# Side-chain chemistry at a minibinder interface with universal stress protein E

A binder to universal stress protein E from Gammaproteobacteria must displace water from a surface that mixes apolar and charged side chains. Covering apolar groups can pay for this, but each buried polar group needs a new partner. Here a 71-residue minibinder was altered by a few swaps at a time, and each variant was compared with the template, the best design up to that point. All structures and effects on binding were computed, and only experiments could confirm them.

Target sequence: MAKYQSMLVVIDPNQDDQPALRRAVYLHQRIGGRIKAFLPIYDFSYEMTTLLSPDERTAMRQGVIAQRTAWIREQAKFYLESGVPIDVKVVWHNRPFERLFRRWSVRNTICC

Starting binder: GPEYEIFNDVIVIRKGGRFVIIDFGIFDVEEVLELLRNGSEEELREYFERYGYSSEFAREIIEFWRSDASN

Computed backbone of the complex, before any changes:
């Protein structure tokens, strides 16, 4: 009987290639389970504008969620067509990633 | 305690039947591991906010990491 496992994957919004998702699918193939893919986005203009009514902000947010959900589902197309259970959750950032410094720090700190 | 393995640029962090799978390009892996193992909810929130994540995002990761598997 297959065990139910839970996997949380953080999707990089700034590139199409998603090695963390690829690894999660590999694990799913071995041990089963479900994948939750968090897709963090930065939407400074949505979060900082005061020109929109509450209803307009909600509609804009829903549209961004739909667009980004479709984008990550395109990246995961073959996994989804294979029946891999991936749930995509779009989350907001309050500010841009500090990508260059973080990538350098990760590589220098955790060289296996 | 949580265990982890590294596969190229991806870390897989495991606690029972729950997995957190991270591309090294997003987070400092040693900081994330320490915070997931020993950090308070406030420390985790502050860490993720430093990288621009909302409190909603931080709460979802904390809930995922610290909840029991339902199997």
């Amino acid at each position: 009987m297959a065990k139910y496992q839970s996997m949380l994957v953080v999707i990089d919004p700034n590139q199409d290639d998603q090695p963390a998702l690829r690894r999660a699918v590999y694990l799913h193939q071995r041990i089963g389970g479900r994948i939750k893919a968090f897709l963090p986005i930065y939407d400074f203009s949505y979060e900082m504008t005061t020109l929109l009514s509450p209803d307009e902000r909600t509609a804009m947010r829903q549209g961004v969620i739909a667009q980004r959900t479709a984008w990550i589902r395109e990246q995961a197309k073959f996994y989804l067509e294979s029946g891999v259970p991936i749930d995509v959750k779009v989350v907001w950032h309050n500010r841009p990633f500090e990508r260059l410094f973080r990538r350098w720090s990760v590589r220098n700190t955790i060289c296996c | 305690g949580p265990e982890y393995e590294i596969f190229n640029d991806v870390i897989v962090i495991r606690k029972g039947g729950r997995f957190v799978i991270i591309d090294f390009g997003i987070f400092d892996v040693e900081e994330v591991l320490e915070l997931l193992r020993n950090g308070s909810e406030e420390e985790l929130r502050e860490y993720f906010e430093r990288y621009g994540y909302s409190s909603e995002f931080a709460r979802e990761i904390i809930e995922f990491w610290r909840s029991d598997a339902s199997n």

Residues belong to the binder unless identified as the target's.

## The third strand, the third helix and nearby loops

The starting design could not be placed reliably on the target, so its residues had no dependable contacts. The first variant, I22A+F64Y, shortened a side chain in the third strand and added a hydroxyl in the third helix. The calculation disfavored it, and the placement stayed uncertain.

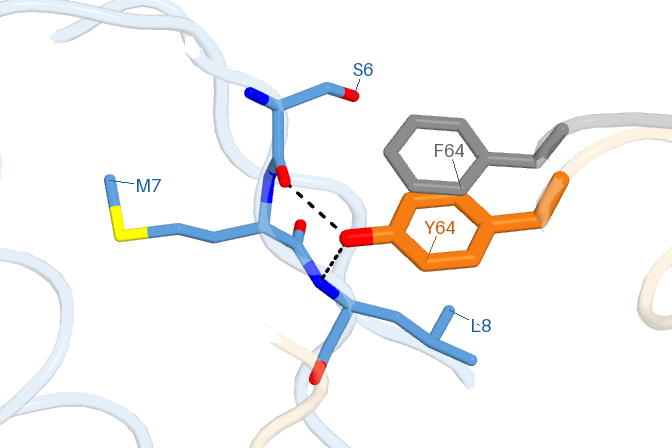
F64Y near target S6, M7 and L8, with the old side chain gray, the new one orange and target residues blue. The close-ups each come from a single predicted structure, whose polar contacts are dashed; the description keeps to bonds found in a majority of the models.

V20F put an aromatic ring in place of a small branched side chain in the third strand. It was disfavored, with no trustworthy binding mode to explain why.

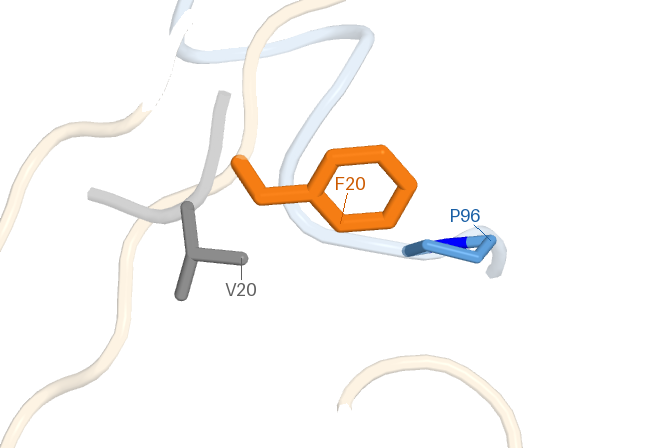
V20F near target P96, with the old binder laid onto the new pose.

F7Y+I21M+E60D added a hydroxyl in the first strand, removed a branch in the third and shortened an acid in the third helix. The calculation disfavored the combination, whose position on the target remained unresolved.

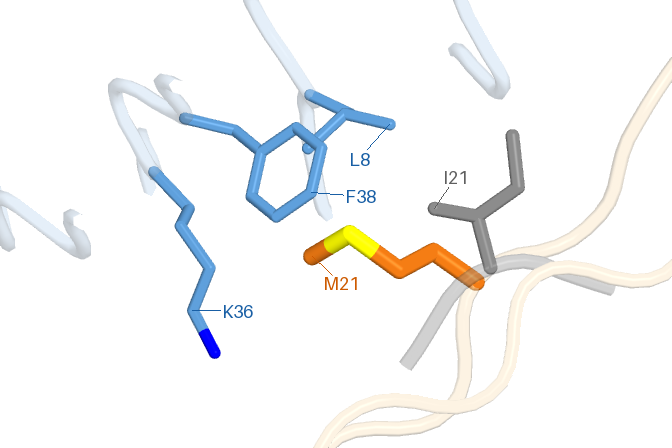
I21M near target L8, K36 and F38, with the old binder laid onto the new pose.

Y53L exchanged a loop aromatic for an aliphatic side chain. This too was disfavored and yielded no contacts to interpret.

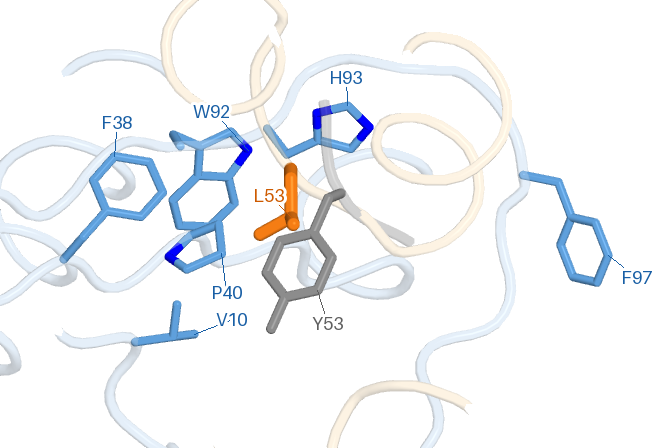
Y53L among target V10, F38, P40, W92, H93 and F97.

I21M+F57M+I61V reshaped three hydrophobic side chains in the third strand and helix. The calculation disfavored the set, and the complex was again too uncertain to suggest a cause.

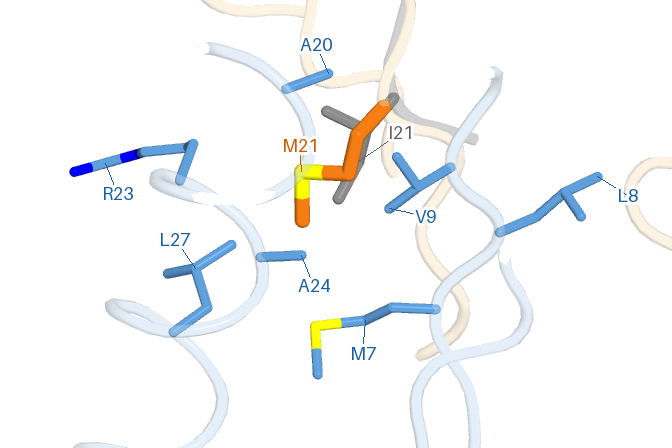
I21M near target M7, L8, A20, R23 and A24.

I26M+S55E placed a flexible apolar side chain in the loop after the third strand and an acid in the third helix. The pair was strongly favored and became the template. The binder now had a well-defined position, with M26 lying against target V10, I11 and D12, while E55 made no lasting contact. Unbranched methionine may have fitted where isoleucine could not, although neither swap was tested alone.

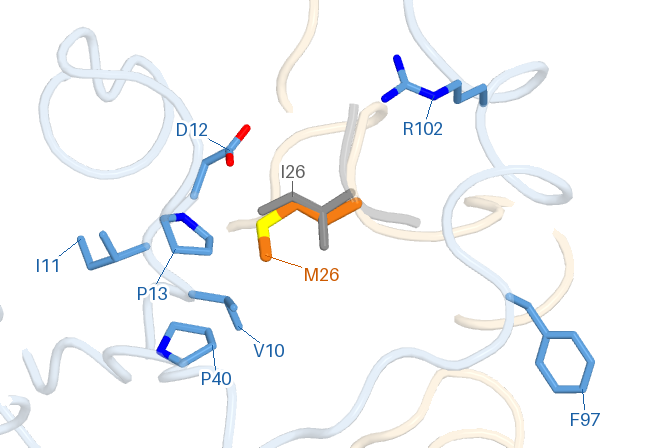
I26M near target V10, I11, D12 and F97.

## The C-terminal tail

S70L replaced a tail serine that had no persistent target contact. The calculation favored it, and it was carried forward. L70 only grazed target Y4 and S6, but the binder shifted: its own Y4 met target C111, and D9 and D23 formed salt bridges with target R102 and R99, respectively. The predicted gain probably owed more to this repositioning than to the leucine's own contacts.

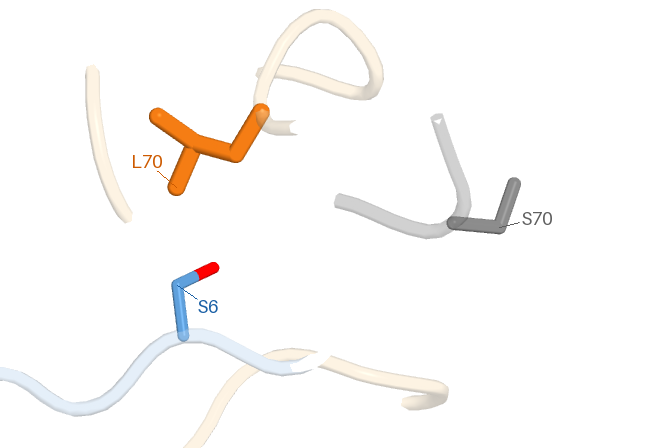
S70L near target S6, with the old binder laid onto the new pose.

## The strand pairing and its flanks

F19Y+Y53G altered two aromatics. F19 shared backbone hydrogen bonds with target S6 and L8 and rested on target M7 and I31, while Y53 covered target P40, H93 and F97. The variant was disfavored. Y19 kept those contacts and added target L27, but G53 only brushed target H93 and N94, and the binder moved, losing both recently gained salt bridges. Removal of the Y53 ring was a plausible cause, though not an isolated one.

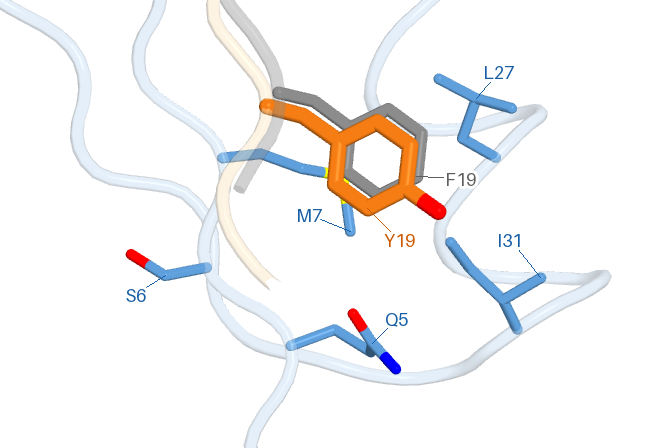
F19Y beside target Q5, S6, M7, L27 and I31.

F7E+F19Y combined the same tyrosine swap with an acid in place of F7, which lay against target R23. The calculation strongly disfavored it. E7 formed a salt bridge with that arginine and Y19 behaved as before, but the bridge from D9 to target R102 disappeared, as did the contacts of Y4 with target C111 and V12 with target L27.

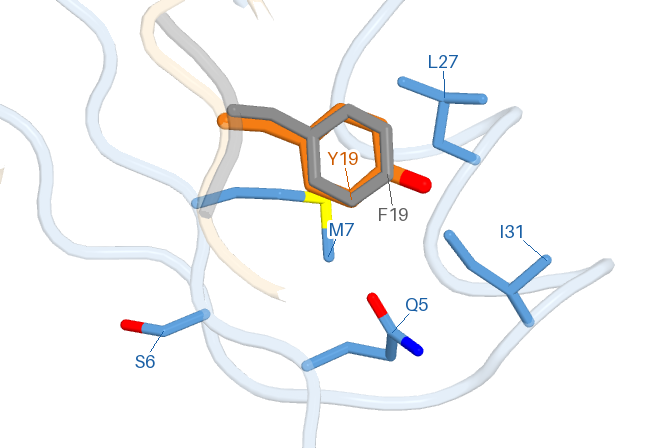
F19Y, in the variant with F7E, beside target M7, L27 and I31.

F7E was next made alone, again removing the ring from target R23. It was strongly disfavored, so this swap was harmful without F19Y. The new salt bridge formed, but the binder shifted and lost the same three contacts. Arginine offers a flat face and an aliphatic stem as well as a charge, and covering these was apparently worth more than an ion pair competing with water.

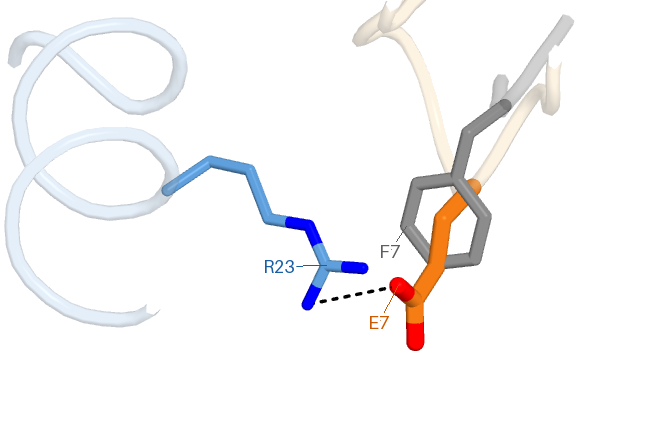
F7E beside target R23.

D23E+F64Y lengthened the acid paired with target R99 and added a hydroxyl to the ring lying on target S6, M7 and L8. The calculation strongly disfavored the pair, and the binder no longer had a reliable placement. Either swap could have been responsible.

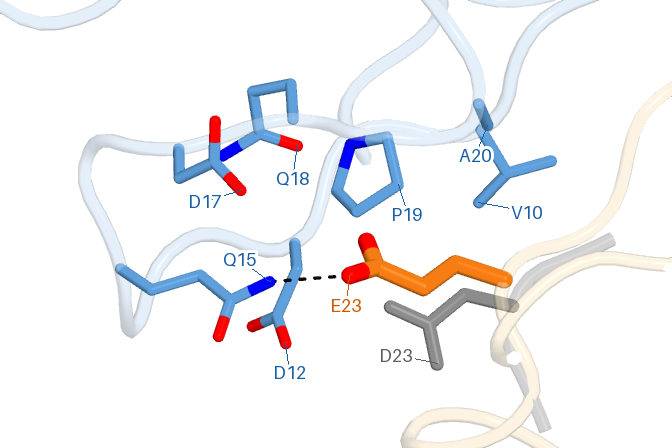
D23E near target D12, Q15, P19 and A20.

N8D+D23E+I61F lengthened the same acid and changed both N8, which made a backbone hydrogen bond to target R107, and I61, which touched target L8 and F38. This variant was favored and became the template. E23 kept the bridge to target R99, hydrogen-bonded to target Q15 and rested on target P19, despite nearing the like charge of target D12. D8 had no steady partner, and F61 retained only target L8. Glutamate's reach may have helped, but credit could not be divided. Its acceptance here cast suspicion on F64Y in the preceding variant, perhaps through burial of an unpaired hydroxyl.

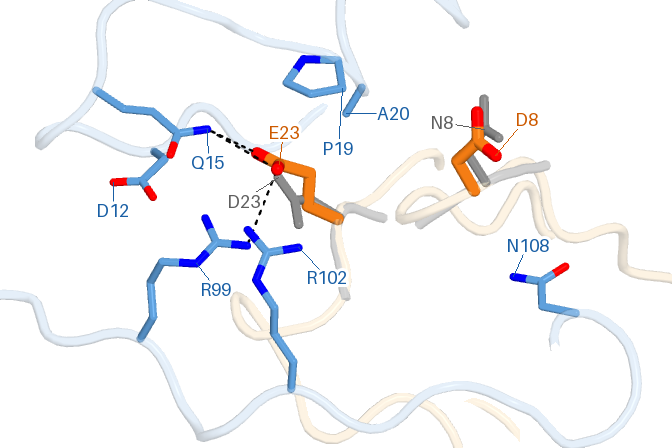
D23E and N8D, with target D12, Q15, P19, R99, R102 and N108.

E5F+F27L replaced a first-strand acid that had no stable contact and a loop ring that lay on target V10. The calculation strongly disfavored the variant, and its binding mode became uncertain. Poorer coverage of that valine was one possible reason, and disturbance of the first strand another.

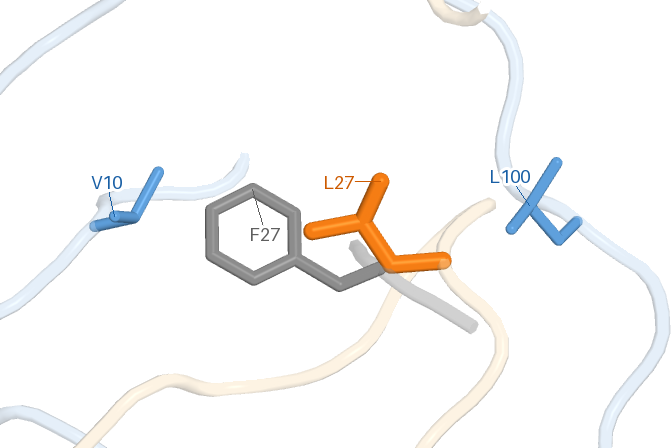
F27L near target V10 and L100, with the variant laid onto the template's pose.

## The loops and neighboring side chains

G16L+F24W enlarged a glycine that skimmed target Q5 and a phenylalanine that made a backbone hydrogen bond to target R99. The calculation was essentially indifferent, and the template was kept. L16 found no partner, whereas W24 kept the hydrogen bond and spread over target F101, R102 and R103. The added contact brought no net predicted gain, unless a cost of G16L concealed one.

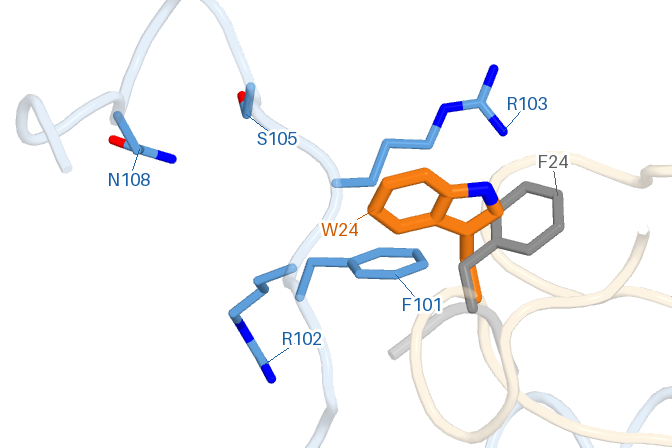
F24W beside target F101, R102 and R103.

G52I added a branched side chain where the loop backbone hydrogen-bonded to target H93 and N94. It was strongly disfavored. I52 reached target V10 and P40, but those hydrogen bonds vanished and the binder shifted, also breaking the links from E23 to target R99 and from G25 to target L100. Glycine probably allowed a close approach or backbone conformation unavailable to isoleucine.

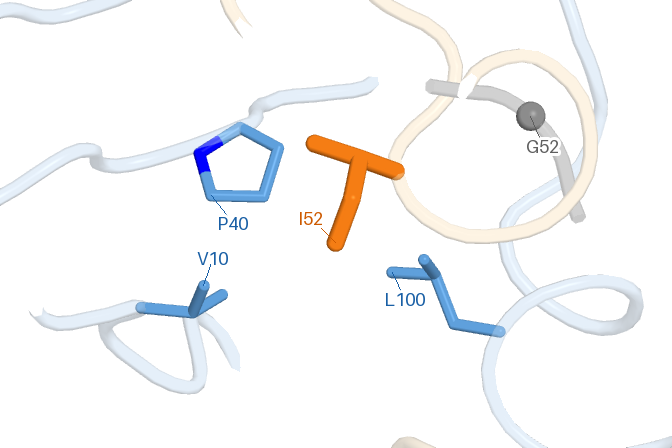
G52I near target V10, P40 and L100, with the old binder laid onto the new pose.

R18K kept the charge of a third-strand residue that lay against target S6 and hydrogen-bonded to it. The calculation neither favored nor disfavored the swap, and it was not adopted. K18 only lightly touched the serine, suggesting that the arginine's hydrogen bond contributed little.

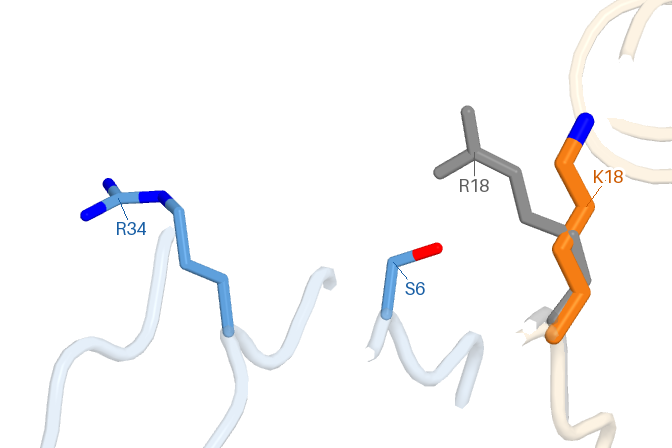
R18K near target S6 and R34.

In I6L+G25D+F57L, the outgoing I6 grazed target R107, G25 shared a backbone hydrogen bond with target L100, and F57 covered target V10, F38 and V91. The calculation strongly disfavored the combination. L6 lost contact, D25 gave up the hydrogen bond for slight touches on target F101, R102 and W104, and L57 reached only target F38. Both the disrupted backbone pairing and the reduced apolar cover could have contributed.

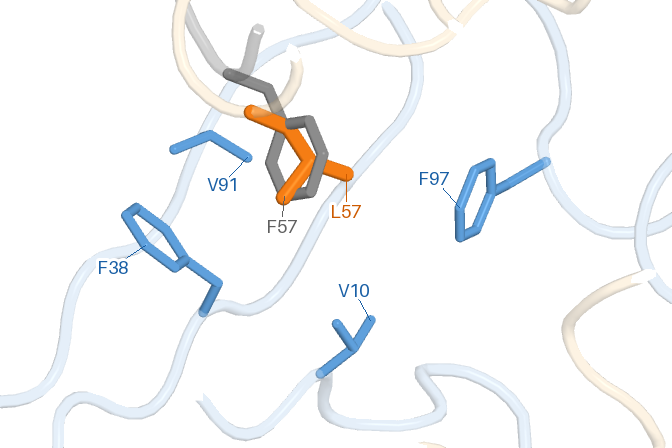
F57L near target V10, F38, V91 and F97.

G52V placed a smaller branched residue at the glycine bonded to target H93 and N94. It was also strongly disfavored. V52 scarcely reached target P40, the binder shifted, and both G52 and Y53 lost their backbone hydrogen bonds to the target. Like the isoleucine result, this suggested that the loop could not accommodate a branched side chain there.

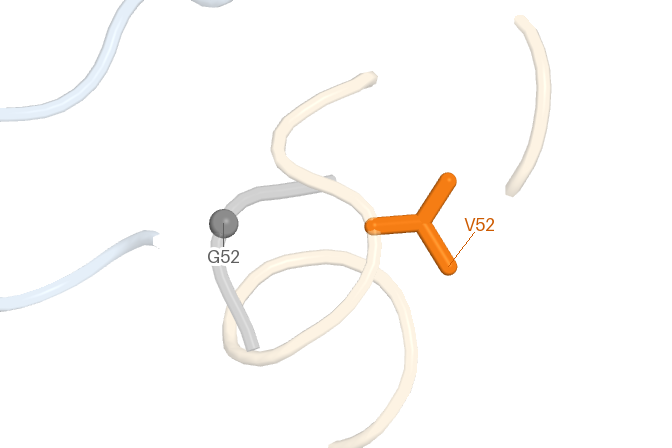
G52V, with the old binder laid onto the new pose and no target residue near enough to be drawn.

## The assembled interface

The best design carried N8D+D23E+I26M+S55E+I61F+S70L. It was strongly favored over the start, and its interface was predicted with confidence.

Final binder: GPEYEIFDDVIVIRKGGRFVIIEFGMFDVEEVLELLRNGSEEELREYFERYGYSEEFAREFIEFWRSDALN

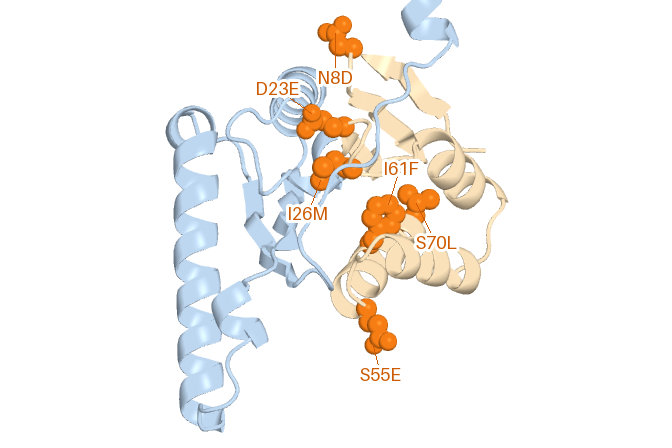
The final complex, with the target pale blue, the binder pale orange and side chains that differ from the start as orange spheres.

The predictions favored a binder that paired its backbone, through G17, F19 and I21, with the target strand at S6 and L8, and covered the surrounding surface with apolar groups. F19 and I21 lay between that strand and the target's helical residues, while F57, F61 and F64 lined the target's strands. M26, F27 and F57 converged on target V10, and Y53 covered target H93 and F97, although several of these side chains were tested only in combination. Acids suited the periphery, with E23 at target R99, E56 at target K89, and E60 at target K36 and K89.

The clearest preferences were for phenylalanine over glutamate at position 7, against target R23, and for glycine at position 52, beside target H93 and N94. Position 18 accepted either arginine or lysine. On less direct evidence, the predictions favored keeping G25 and argued against shrinking the rings at 27, 53 and 57 or adding a hydroxyl at 64. Above all, they discouraged trading backbone hydrogen bonds or aromatic cover for an extra side-chain contact or salt bridge.